# Mutations in a nanobody against a TusA-related sulfurtransferase: effects on the modelled interface

## Target, starting design and site

The target is a TusA-related sulfurtransferase; the sequence shown may be one domain of it. Proteins of the TusA family relay sulfur between partner proteins, carrying it on a conserved cysteine. The binder is a nanobody, a single antibody domain that reaches its target mainly through three loops, CDR1 to CDR3. Everything said here about structure and binding comes from computational prediction, not from measurement.

Target sequence: MSPESPEPTEPPDQPEPPVVDARGLRCPLPVIRLAQAAKDLPAGALVEVWATDPAARADVPAWCRMRGHELVATTELDQGTDGAHTAYRVRLGG

Starting binder sequence: EVQLVESGGGLVQAGGSLRLSCAASGSIFSKSDLGWYRQAPGKQRVVVASIFDDGFAMYSNSVKGRFTISRDNAKNTVYLQMNSLKPEDTAVYYCWLDDENYNFYWGQGTQVTVSS

Backbone model:
């Protein structure tokens, strides 16, 4: 057993946000499922939705604007088996 | 099973107005999220407007300021007031309902045609 401290495998203060997997769901479902997940989370929490329907590019920012949430990142992902999708990361407001 | 029946579509000249209605059967309406999407021939469906169970509404950028969604829980009915209509608004409009258990329903659609 090695006594040397291995490098940390992941940052200690970077929690993985809950992920709402809405890939393959068509409008309006990605934003609806995101909104439902948000009901269980406190203000300041992060939540992420994964969507393939291009309507989510308009729907998620609109929902954030109207609810007082912040869209903190939009990431285009190409996942081989799962194909391309977009991840929308949101910080919930109060 | 929830049934949704749209009405109020038709032919209207550009700049005109229409009011769409969607009546829902069943007792789940007041706890459901509702909305409208539209689909033009050969195109993907796109969200027009949504209204959540708490009455909070959101709109696509293409209709914001021109369309208003509202709900009447006593009548189990969701409405879409469509003002300043443009030929680009021509589509079949579908209402939808998503209940508290994630069961999703949509209607048969109503045609809206906006002539130039």
């Amino acid at each position: 057993m090695s006594p040397e401290s291995p490098e940390p495998t992941e940052p200690p203060d970077q929690p993985e946000p809950p992920v709402v997997d809405a890939r393959g769901l068509r409008c309006p479902l990605p934003v609806i499922r995101l909104a439902q997940a948000a009901k269980d989370l406190p203000a300041g929490a992060l939540v992420e939705v994964w969507a393939t329907d291009p309507a989510a590019r308009a729907d998620v920012p609109a929902w954030c604007r109207m609810r007082g949430h912040e869209l903190v990142a939009t990431t285009e992902l190409d996942q081989g088996t799962d194909g391309a999708h977009t991840a929308y990361r949101v910080r919930l407001g109060g | 099973e929830v049934q949704l029946v749209e009405s109020g579509g038709g032919l209207v000249q550009a700049g005109g107005s229409l009011r769409l209605s969607c009546a829902a059967s069943g007792s789940i309406f007041s706890k459901s999220d509702l909305g409208w999407y539209r689909q033009a021939p050969g195109k993907q469906r796109v969200v027009v407007a949504s209204i959540f169970d708490d009455g909070f509404a959101m709109y696509s950028n293409s209709v914001k300021g021109r369309f208003t969604i509202s709900r009447d829980n006593a009548k189990n009915t969701v409405y879409l007031q469509m003002n300043s209509l443009k030929p680009e608004d021509t589509a079949v409009y579908y209402c939808w309902l998503d209940d508290e258990n994630y069961n999703f329903y949509w209607g048969q659609g109503t045609q809206v045609t906006v002539s130039s």

Residues are numbered sequentially along each chain, not by an antibody scheme. The site on the target is formed mostly by helices, with loop residues C27 and P28 at one edge. It combines a nonpolar surface (L29, V31, I32, A35, A62, W63, M66) with basic residues (R33, K39, R67), and also includes Q36 and D59.

In the starting design, binder CDR2 supplies D53 and D54, modelled in salt bridges with target K39 and R67. F56 lies against M66 and R67, and M58 against V31, W63 and M66. In CDR3, W96 covers P28 and I32, D98 touches I32 and pairs with R33, Y102 contacts R33 and Q36, and F104 rests on P28 and L29. Framework residue V47 contacts C27, P28 and D59. Framework R45 touches C27 but sits near R26, a like charge, as K64 does near R65.

Each variant below is built on the incumbent, the best design so far, which at first is the starting design.

## D98F

D98F replaces an acidic CDR3 residue with a large aromatic one. The variant scores below the incumbent, which stays in place. D98 touches target I32 and forms a salt bridge with R33; the model of the variant is too uncertain to say what F98 touches. Phenylalanine suits a nonpolar neighbour such as I32, but it has no charge or polar group to offer R33, which probably accounts for the loss.

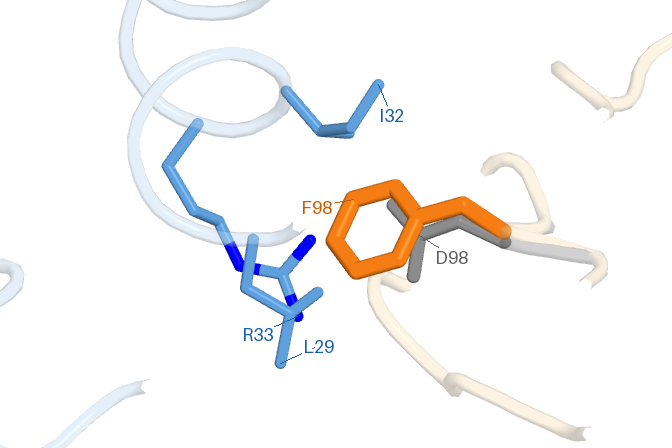
Close-up of D98F, with the variant laid onto the earlier design's pose: the old side chain is gray, the new one orange, and target residues L29, I32 and R33 are blue. Dashes in these pictures mark polar contacts in a single prediction; the text counts only contacts that most of the models share.

## D33P

D33P acts in CDR1, at a residue that makes only marginal contact with target Q36. Predicted binding is essentially unchanged, and the incumbent is kept. P33 now rests on I32, and the backbone of binder D99 gains a hydrogen bond to Q36. Against that, R45 loses its contact with C27 along with its unfavourable closeness to R26, and V47 no longer touches D59. Gains and losses may roughly cancel.

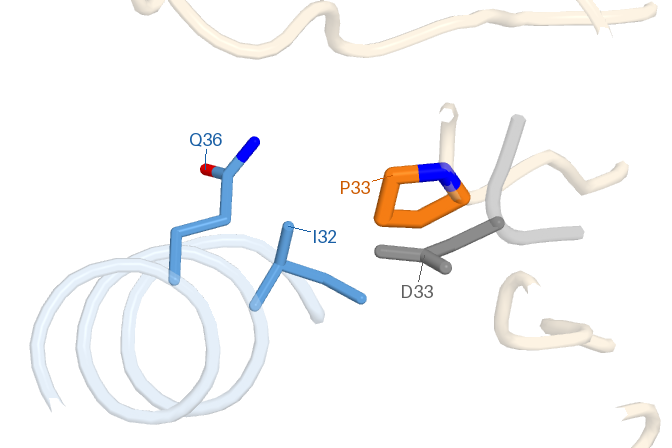
Close-up of D33P, with target residues I32 and Q36.

## D54P

D54P removes an acidic side chain from CDR2. The modelled interface deteriorates, and D54 is retained. In the incumbent, D54 forms a salt bridge with target R67. The variant's pose is not predicted reliably, so its new contacts are unknown, but proline has no charge with which to pair with an arginine, a likely reason for the drop.

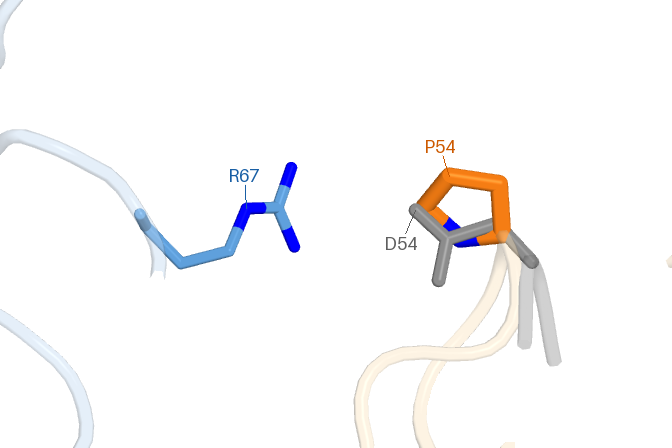
Close-up of D54P, with target residue R67.

## D98N

D98N returns to the CDR3 position facing I32 and R33, this time with a side chain of nearly the same size as the original. Predicted binding is weaker, and D98 remains. Asparagine is polar but neutral, so it cannot keep the salt bridge with target R33. That lost charge is the simplest explanation, although the variant's placement is too doubtful to show what N98 does instead.

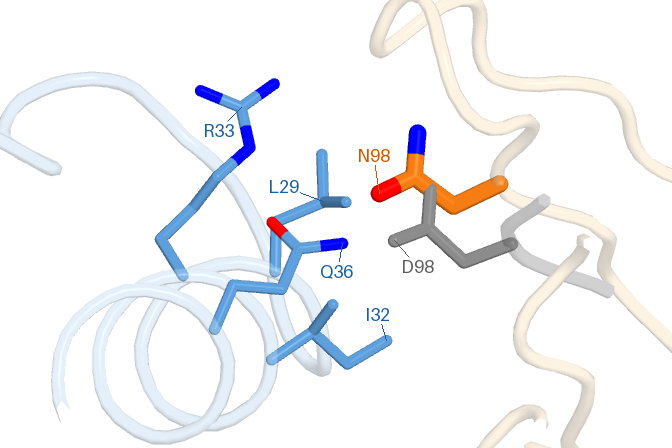
Close-up of D98N, with target residues L29, I32, R33 and Q36.

## M58K

M58K puts a positive charge in CDR2 where the incumbent has a long nonpolar side chain. The variant scores far below the incumbent and is not adopted. M58 lies against target V31, W63 and M66, a distinctly nonpolar patch. No dependable pose is available for K58. A charged lysine is probably costly to bury against such a surface.

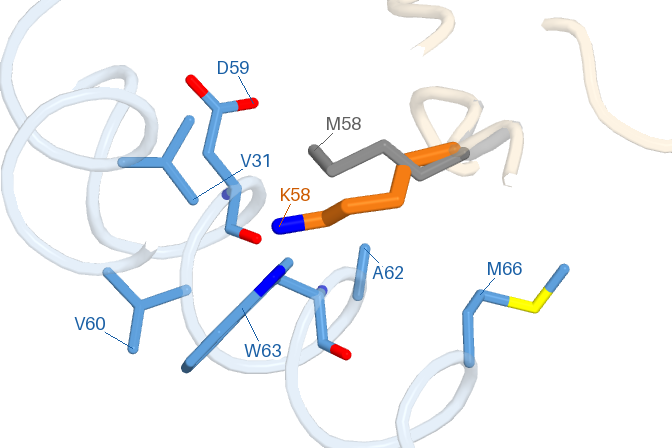
Close-up of M58K, with the variant laid onto the earlier design's pose and target residues V31, D59, V60, A62, W63 and M66.

## F104M

F104M exchanges an aromatic side chain near the end of CDR3 for a flexible, nonpolar one. The modelled interface is worse, so F104 stays for now. F104 rests on target P28 and L29. Methionine is also nonpolar, so polarity does not explain the result; the loss of the aromatic ring may matter, but the variant's pose is too uncertain to test that idea.

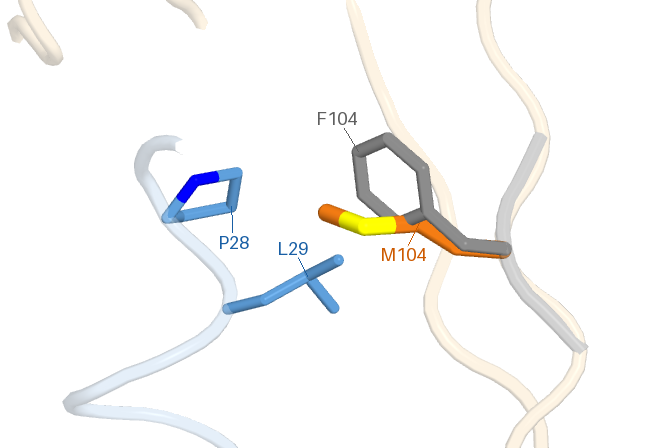
Close-up of F104M, with the variant laid onto the earlier design's pose and target residues P28 and L29.

## W96M

W96M makes a similar exchange at the start of CDR3, replacing tryptophan with methionine. Once again predicted binding is weaker, and the incumbent does not change. W96 covers target P28 and I32. Methionine keeps the nonpolar character but is smaller and lacks the broad aromatic surface, which plausibly reduces the cover over these residues. The model does not place M96 with confidence.

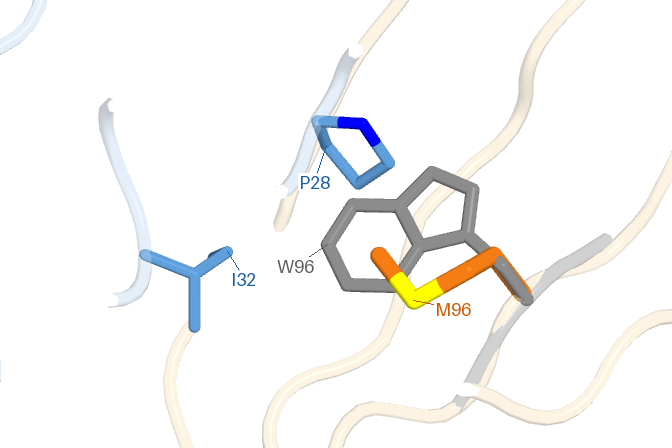
Close-up of W96M, with the variant laid onto the earlier design's pose and target residues P28 and I32.

## D33A/Y102Q/F104D

This variant combines one CDR1 mutation, D33A, with two in CDR3, Y102Q and F104D. Predicted binding is far stronger, and all three mutations are carried forward in a new incumbent.

A33 rests on target I32, where D33 only grazed Q36. Q102 forms hydrogen bonds to R33 and Q36 and still touches R33; Y102 had contacted both residues too, with a backbone hydrogen bond to R33. F104 gives up P28 and L29, and D104 comes only marginally near R33. The whole pose shifts: S50 now meets P28, F52 reaches V31, and F56 adds W63. R45 moves away from both C27 and R26, while V47 loses D59. The extra nonpolar contact from CDR2 may explain much of the gain, but the three mutations were not separated, so none can be credited alone.

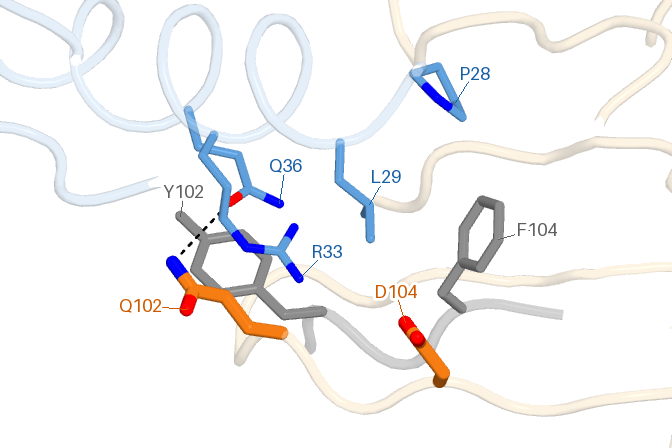
Close-up of Y102Q and F104D, with target residues P28, L29, R33 and Q36.

## S50N/F52Y/F56Y

S50N, F52Y and F56Y all add polar character to CDR2. The variant scores far below the new incumbent, and none of the three is kept. N50 still touches target P28. Y52 retains I32, A35 and W63 but loses V31, which F52 had contacted. Y56 keeps only M66, whereas F56 also reached W63 and R67. The pose shifts again, V47 leaves C27, and Q102 loses its hydrogen bond to Q36. The reduced nonpolar contact fits the result, but which mutation causes it is unresolved.

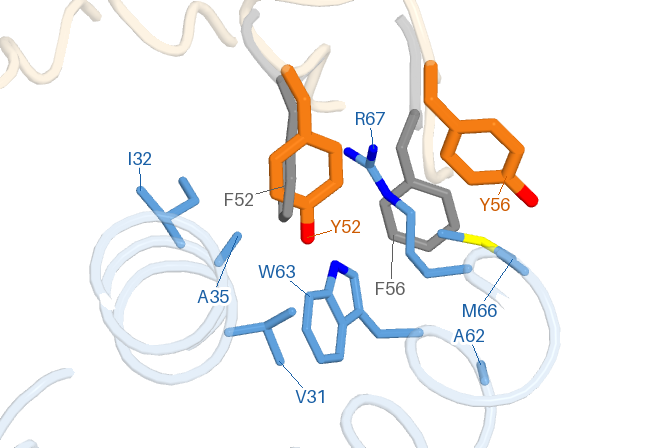
Close-up of F52Y and F56Y, with target residues V31, I32, A35, A62, W63, M66 and R67.

## F52L/G55S/D104N

F52L and G55S alter CDR2, while D104N neutralizes an acidic residue in CDR3. The modelled interface deteriorates sharply, and the incumbent stands. L52 touches only target I32, where F52 also covers V31, A35 and W63. S55, like G55, is marginal to R67; N104 is similarly marginal to L29 and R33. Q102 loses its bond to Q36. Leucine's smaller, non-aromatic side chain is a plausible contributor, but the grouped mutations prevent a firm assignment.

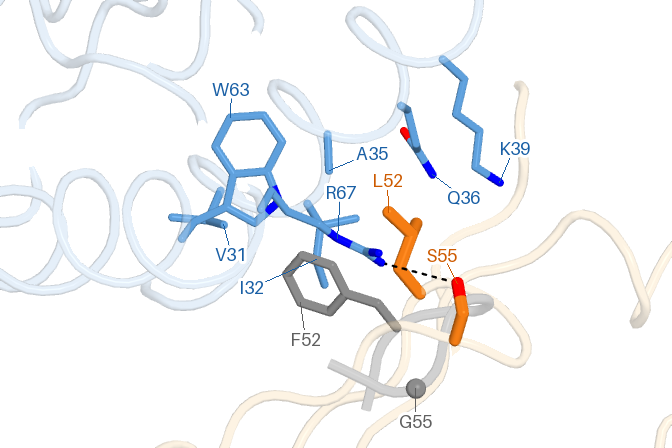
Close-up of F52L and G55S, with target residues V31, I32, A35, Q36, K39, W63 and R67.

## S50V/F56L/D98E

Two CDR2 mutations, S50V and F56L, are joined here by D98E in CDR3. Predicted binding is far weaker, and all three are dropped. In the incumbent, S50 touches target P28, F56 covers W63, M66 and R67, and D98 pairs with R33. Glutamate keeps the negative charge of aspartate, so loss of charge is not the issue at position 98. With no reliable pose and three changes at once, the cause stays open.

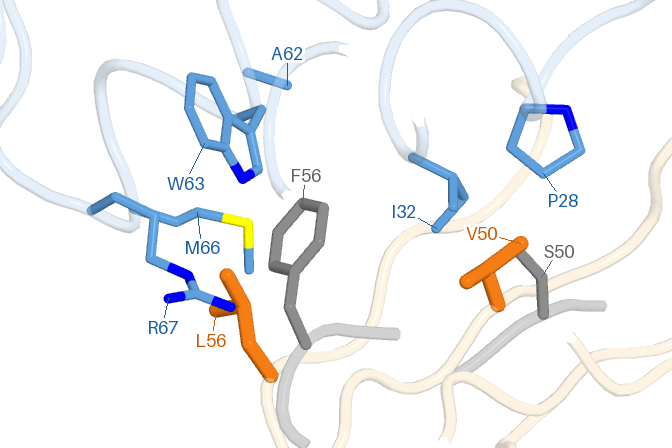
Close-up of S50V and F56L, with target residues P28, I32, A62, W63, M66 and R67.

## Q102P

Q102P tests a single CDR3 position. The result is far worse than the incumbent, which keeps Q102. That glutamine hydrogen-bonds to target R33 and Q36, whereas P102 makes no lasting contact with the target. Y37 gains a hydrogen bond to the backbone of C27, evidently without making up the difference. Proline's side chain cannot form hydrogen bonds, which probably explains much of the loss.

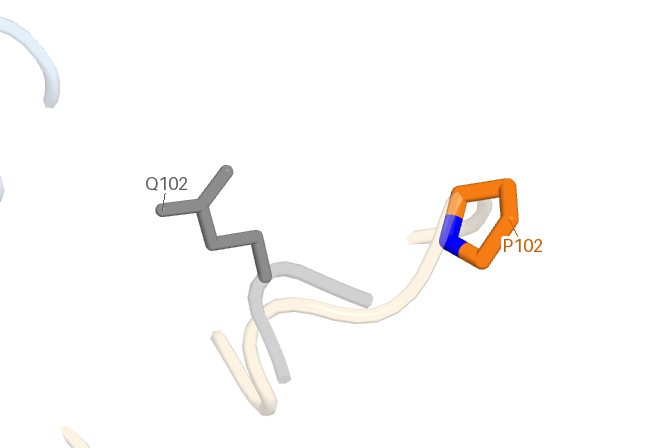
Close-up of Q102P, with the old binder laid onto the new pose; no target residue is close enough to be drawn.

## D53Y/F56Q/Q102F

D53Y and F56Q change CDR2, and Q102F changes CDR3. The variant scores below the incumbent, so all three are set aside. Y53 still touches target K39, but without the salt bridge made by D53. Q56 keeps M66 and gains a hydrogen bond to R67, yet loses W63. F102 touches V20, R33 and Q36, with a backbone hydrogen bond to R33.

Elsewhere there are gains: K31 bonds to Q36 through its backbone, D98 reaches I32, and E100 pairs with K39. There are also losses: V47 leaves C27, M58 leaves V31, and W96 leaves P28. The weaker nonpolar contact may outweigh the new polar links, though the mutations cannot be judged separately.

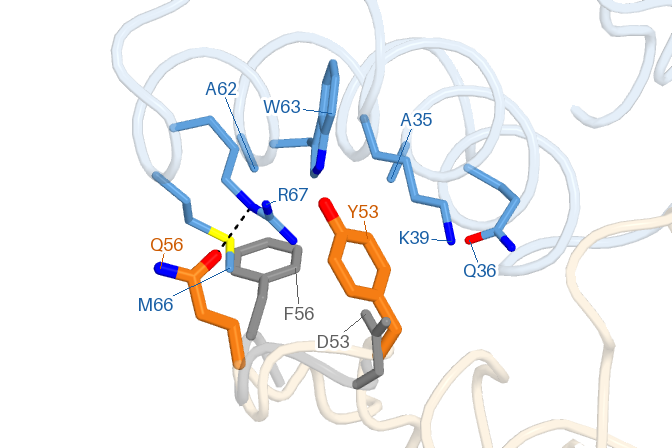
Close-up of D53Y and F56Q, with target residues A35, Q36, K39, A62, W63, M66 and R67.

## F56Y

F56Y, seen earlier only in combination, is now tested alone. Predicted binding is far stronger, and Y56 enters the incumbent. Its side chain keeps the contacts of F56 with target W63, M66 and R67 and adds a hydrogen bond to the backbone of W63. M58 loses V31 and Q102 loses its bond to Q36, so the gain comes despite small losses elsewhere. Tyrosine probably suits this spot because it preserves the aromatic ring while adding a polar hydroxyl.

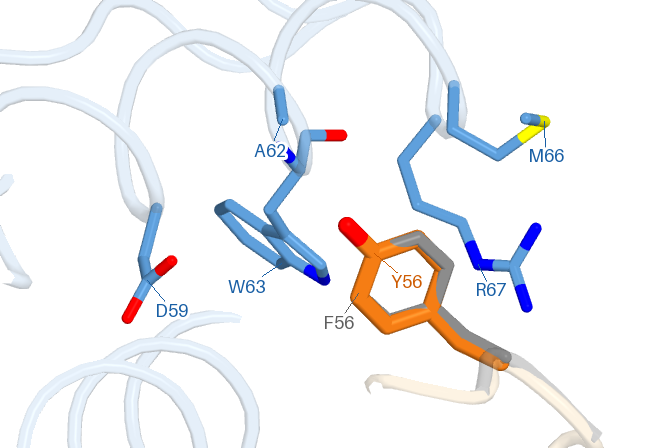
Close-up of F56Y, with target residues D59, A62, W63, M66 and R67.

## S50L/D54N/E100M

S50L and D54N fall in CDR2, E100M in CDR3. The modelled interface is far poorer, and the incumbent is unchanged. S50 touches target P28, D54 holds its salt bridge with R67, and E100 lies only at the margin of Q36. Asparagine at position 54 cannot keep that salt bridge, which may contribute. The pose is unreliable, however, and the separate effects of L50 and M100 are unknown.

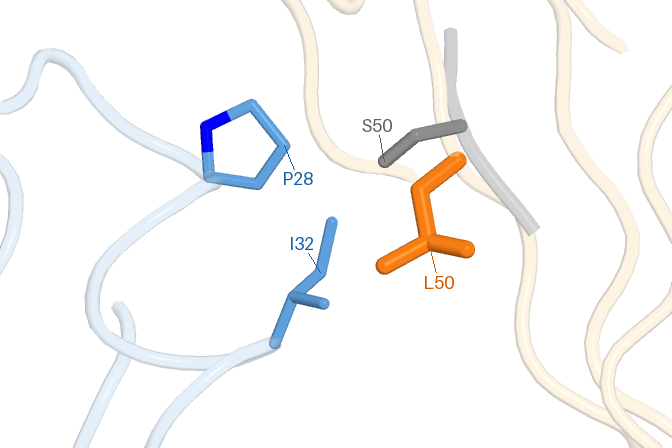
Close-up of S50L, with target residues P28 and I32.

## F52D/Y56F/D98G

F52D and Y56F alter CDR2, and D98G removes a side chain from CDR3. Predicted binding falls far below that of the incumbent, and none of these mutations is retained. F52 covers target V31, I32 and A35, Y56 bonds to the backbone of W63, and D98 pairs with R33. Aspartate is a poor match for the nonpolar residues beneath position 52, a likely part of the problem. No trustworthy pose shows how the three effects divide.

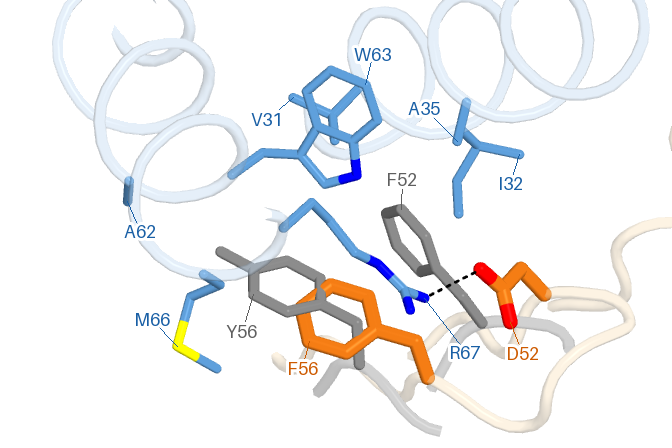
Close-up of F52D and Y56F, with target residues V31, I32, A35, A62, W63, M66 and R67.

## M58S

M58S shortens the CDR2 side chain that now lies against target P28 and D59. The variant scores far below the incumbent, and M58 is kept. S58 has no lasting contact with the target, and the new contact between F52 and W63 does not compensate. Serine is probably too small and too polar to replace methionine here.

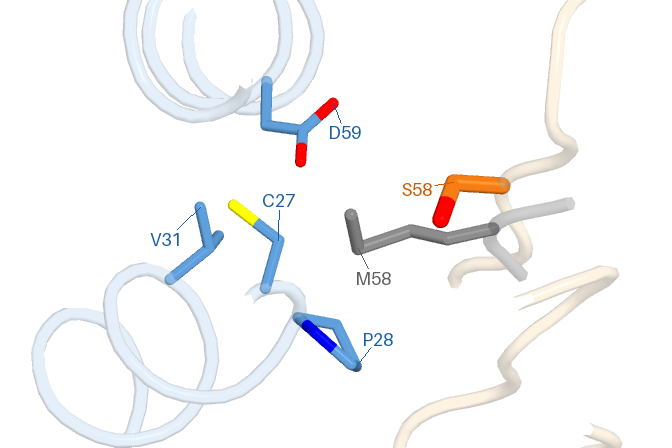
Close-up of M58S, with target residues C27, P28, V31 and D59.

## D98Y

D98Y brings an aromatic side chain with a hydroxyl to the CDR3 position beside target R33. The modelled interface improves, and Y98 joins the incumbent. The salt bridge between D98 and R33 gives way to a hydrogen bond, while Y98 also covers L29 and I32. M58 regains V31, Q102 regains its bond to Q36, and the backbone of D99 forms another hydrogen bond to Q36. Tyrosine's mix of aromatic surface and polarity offers a plausible reason.

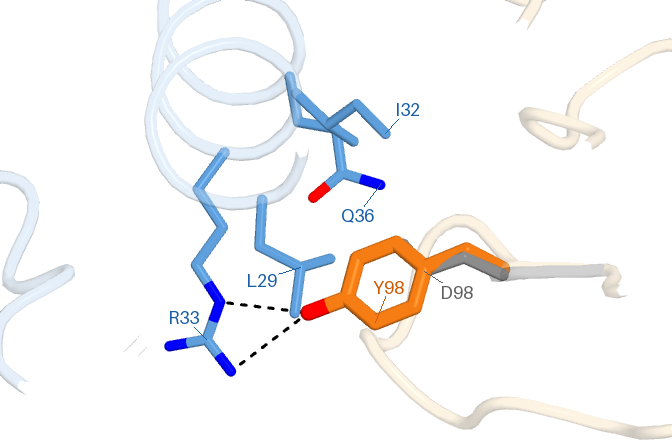
Close-up of D98Y, with target residues L29, I32, R33 and Q36.

## The best design overall

The D98Y variant is the overall best. Relative to the starting design it carries D33A, F56Y, D98Y, Y102Q and F104D. Its predicted binding is far stronger than at the start, and its interface is modelled with confidence. Whether it binds in reality is unknown.

Final binder sequence: EVQLVESGGGLVQAGGSLRLSCAASGSIFSKSALGWYRQAPGKQRVVVASIFDDGYAMYSNSVKGRFTISRDNAKNTVYLQMNSLKPEDTAVYYCWLYDENQNDYWGQGTQVTVSS

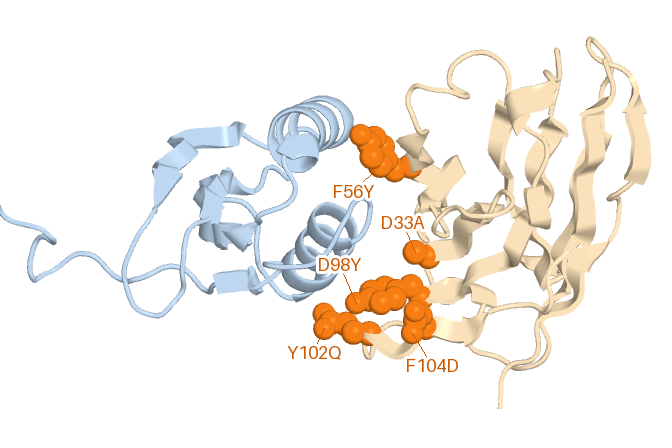
The whole final complex, with the target in pale blue, the binder in pale orange, and the side chains that differ from the starting design as orange spheres.

## What this target wants from a binder

The predictions favor a binder that covers the target's nonpolar helical surface while answering the basic residues around it.

In CDR2, position 56 favors tyrosine, which combines aromatic contact with W63, M66 and R67 with a hydrogen bond to the W63 backbone. This advantage depends on context: F56Y helps alone but appears in a much weaker variant alongside S50N and F52Y. Position 58 favors a long nonpolar side chain; lysine and serine both fare far worse. Phenylalanine at 52 is well matched to V31, I32 and A35, and the variants with tyrosine, leucine or aspartate there all score far lower, though always with other mutations present. The same caution applies to serine at 50, beside P28.

Acidic residues at 53 and 54 suit K39 and R67. The evidence is clearer at 54, where proline alone weakens predicted binding; at 53, the only substitution comes in a combination.

In CDR3, tryptophan at 96 provides broad cover over P28, L29 and I32, and methionine is a poorer substitute. Position 98 favors a side chain that serves both R33 and its nonpolar neighbours. Tyrosine does so, while phenylalanine and asparagine, each lacking part of that combination, score worse, albeit in an earlier background. Glutamine at 102 works well with R33 and Q36; proline there is best avoided. Alanine at 33 and aspartate at 104 belong to the successful combination, but their individual worth is unproven.

The main things to avoid are a charge placed against the nonpolar patch, the loss of an acidic partner for R67, and small or non-aromatic replacements where a broad ring covers the surface. Contacts alone are an imperfect guide: several variants gain new ones and still score lower.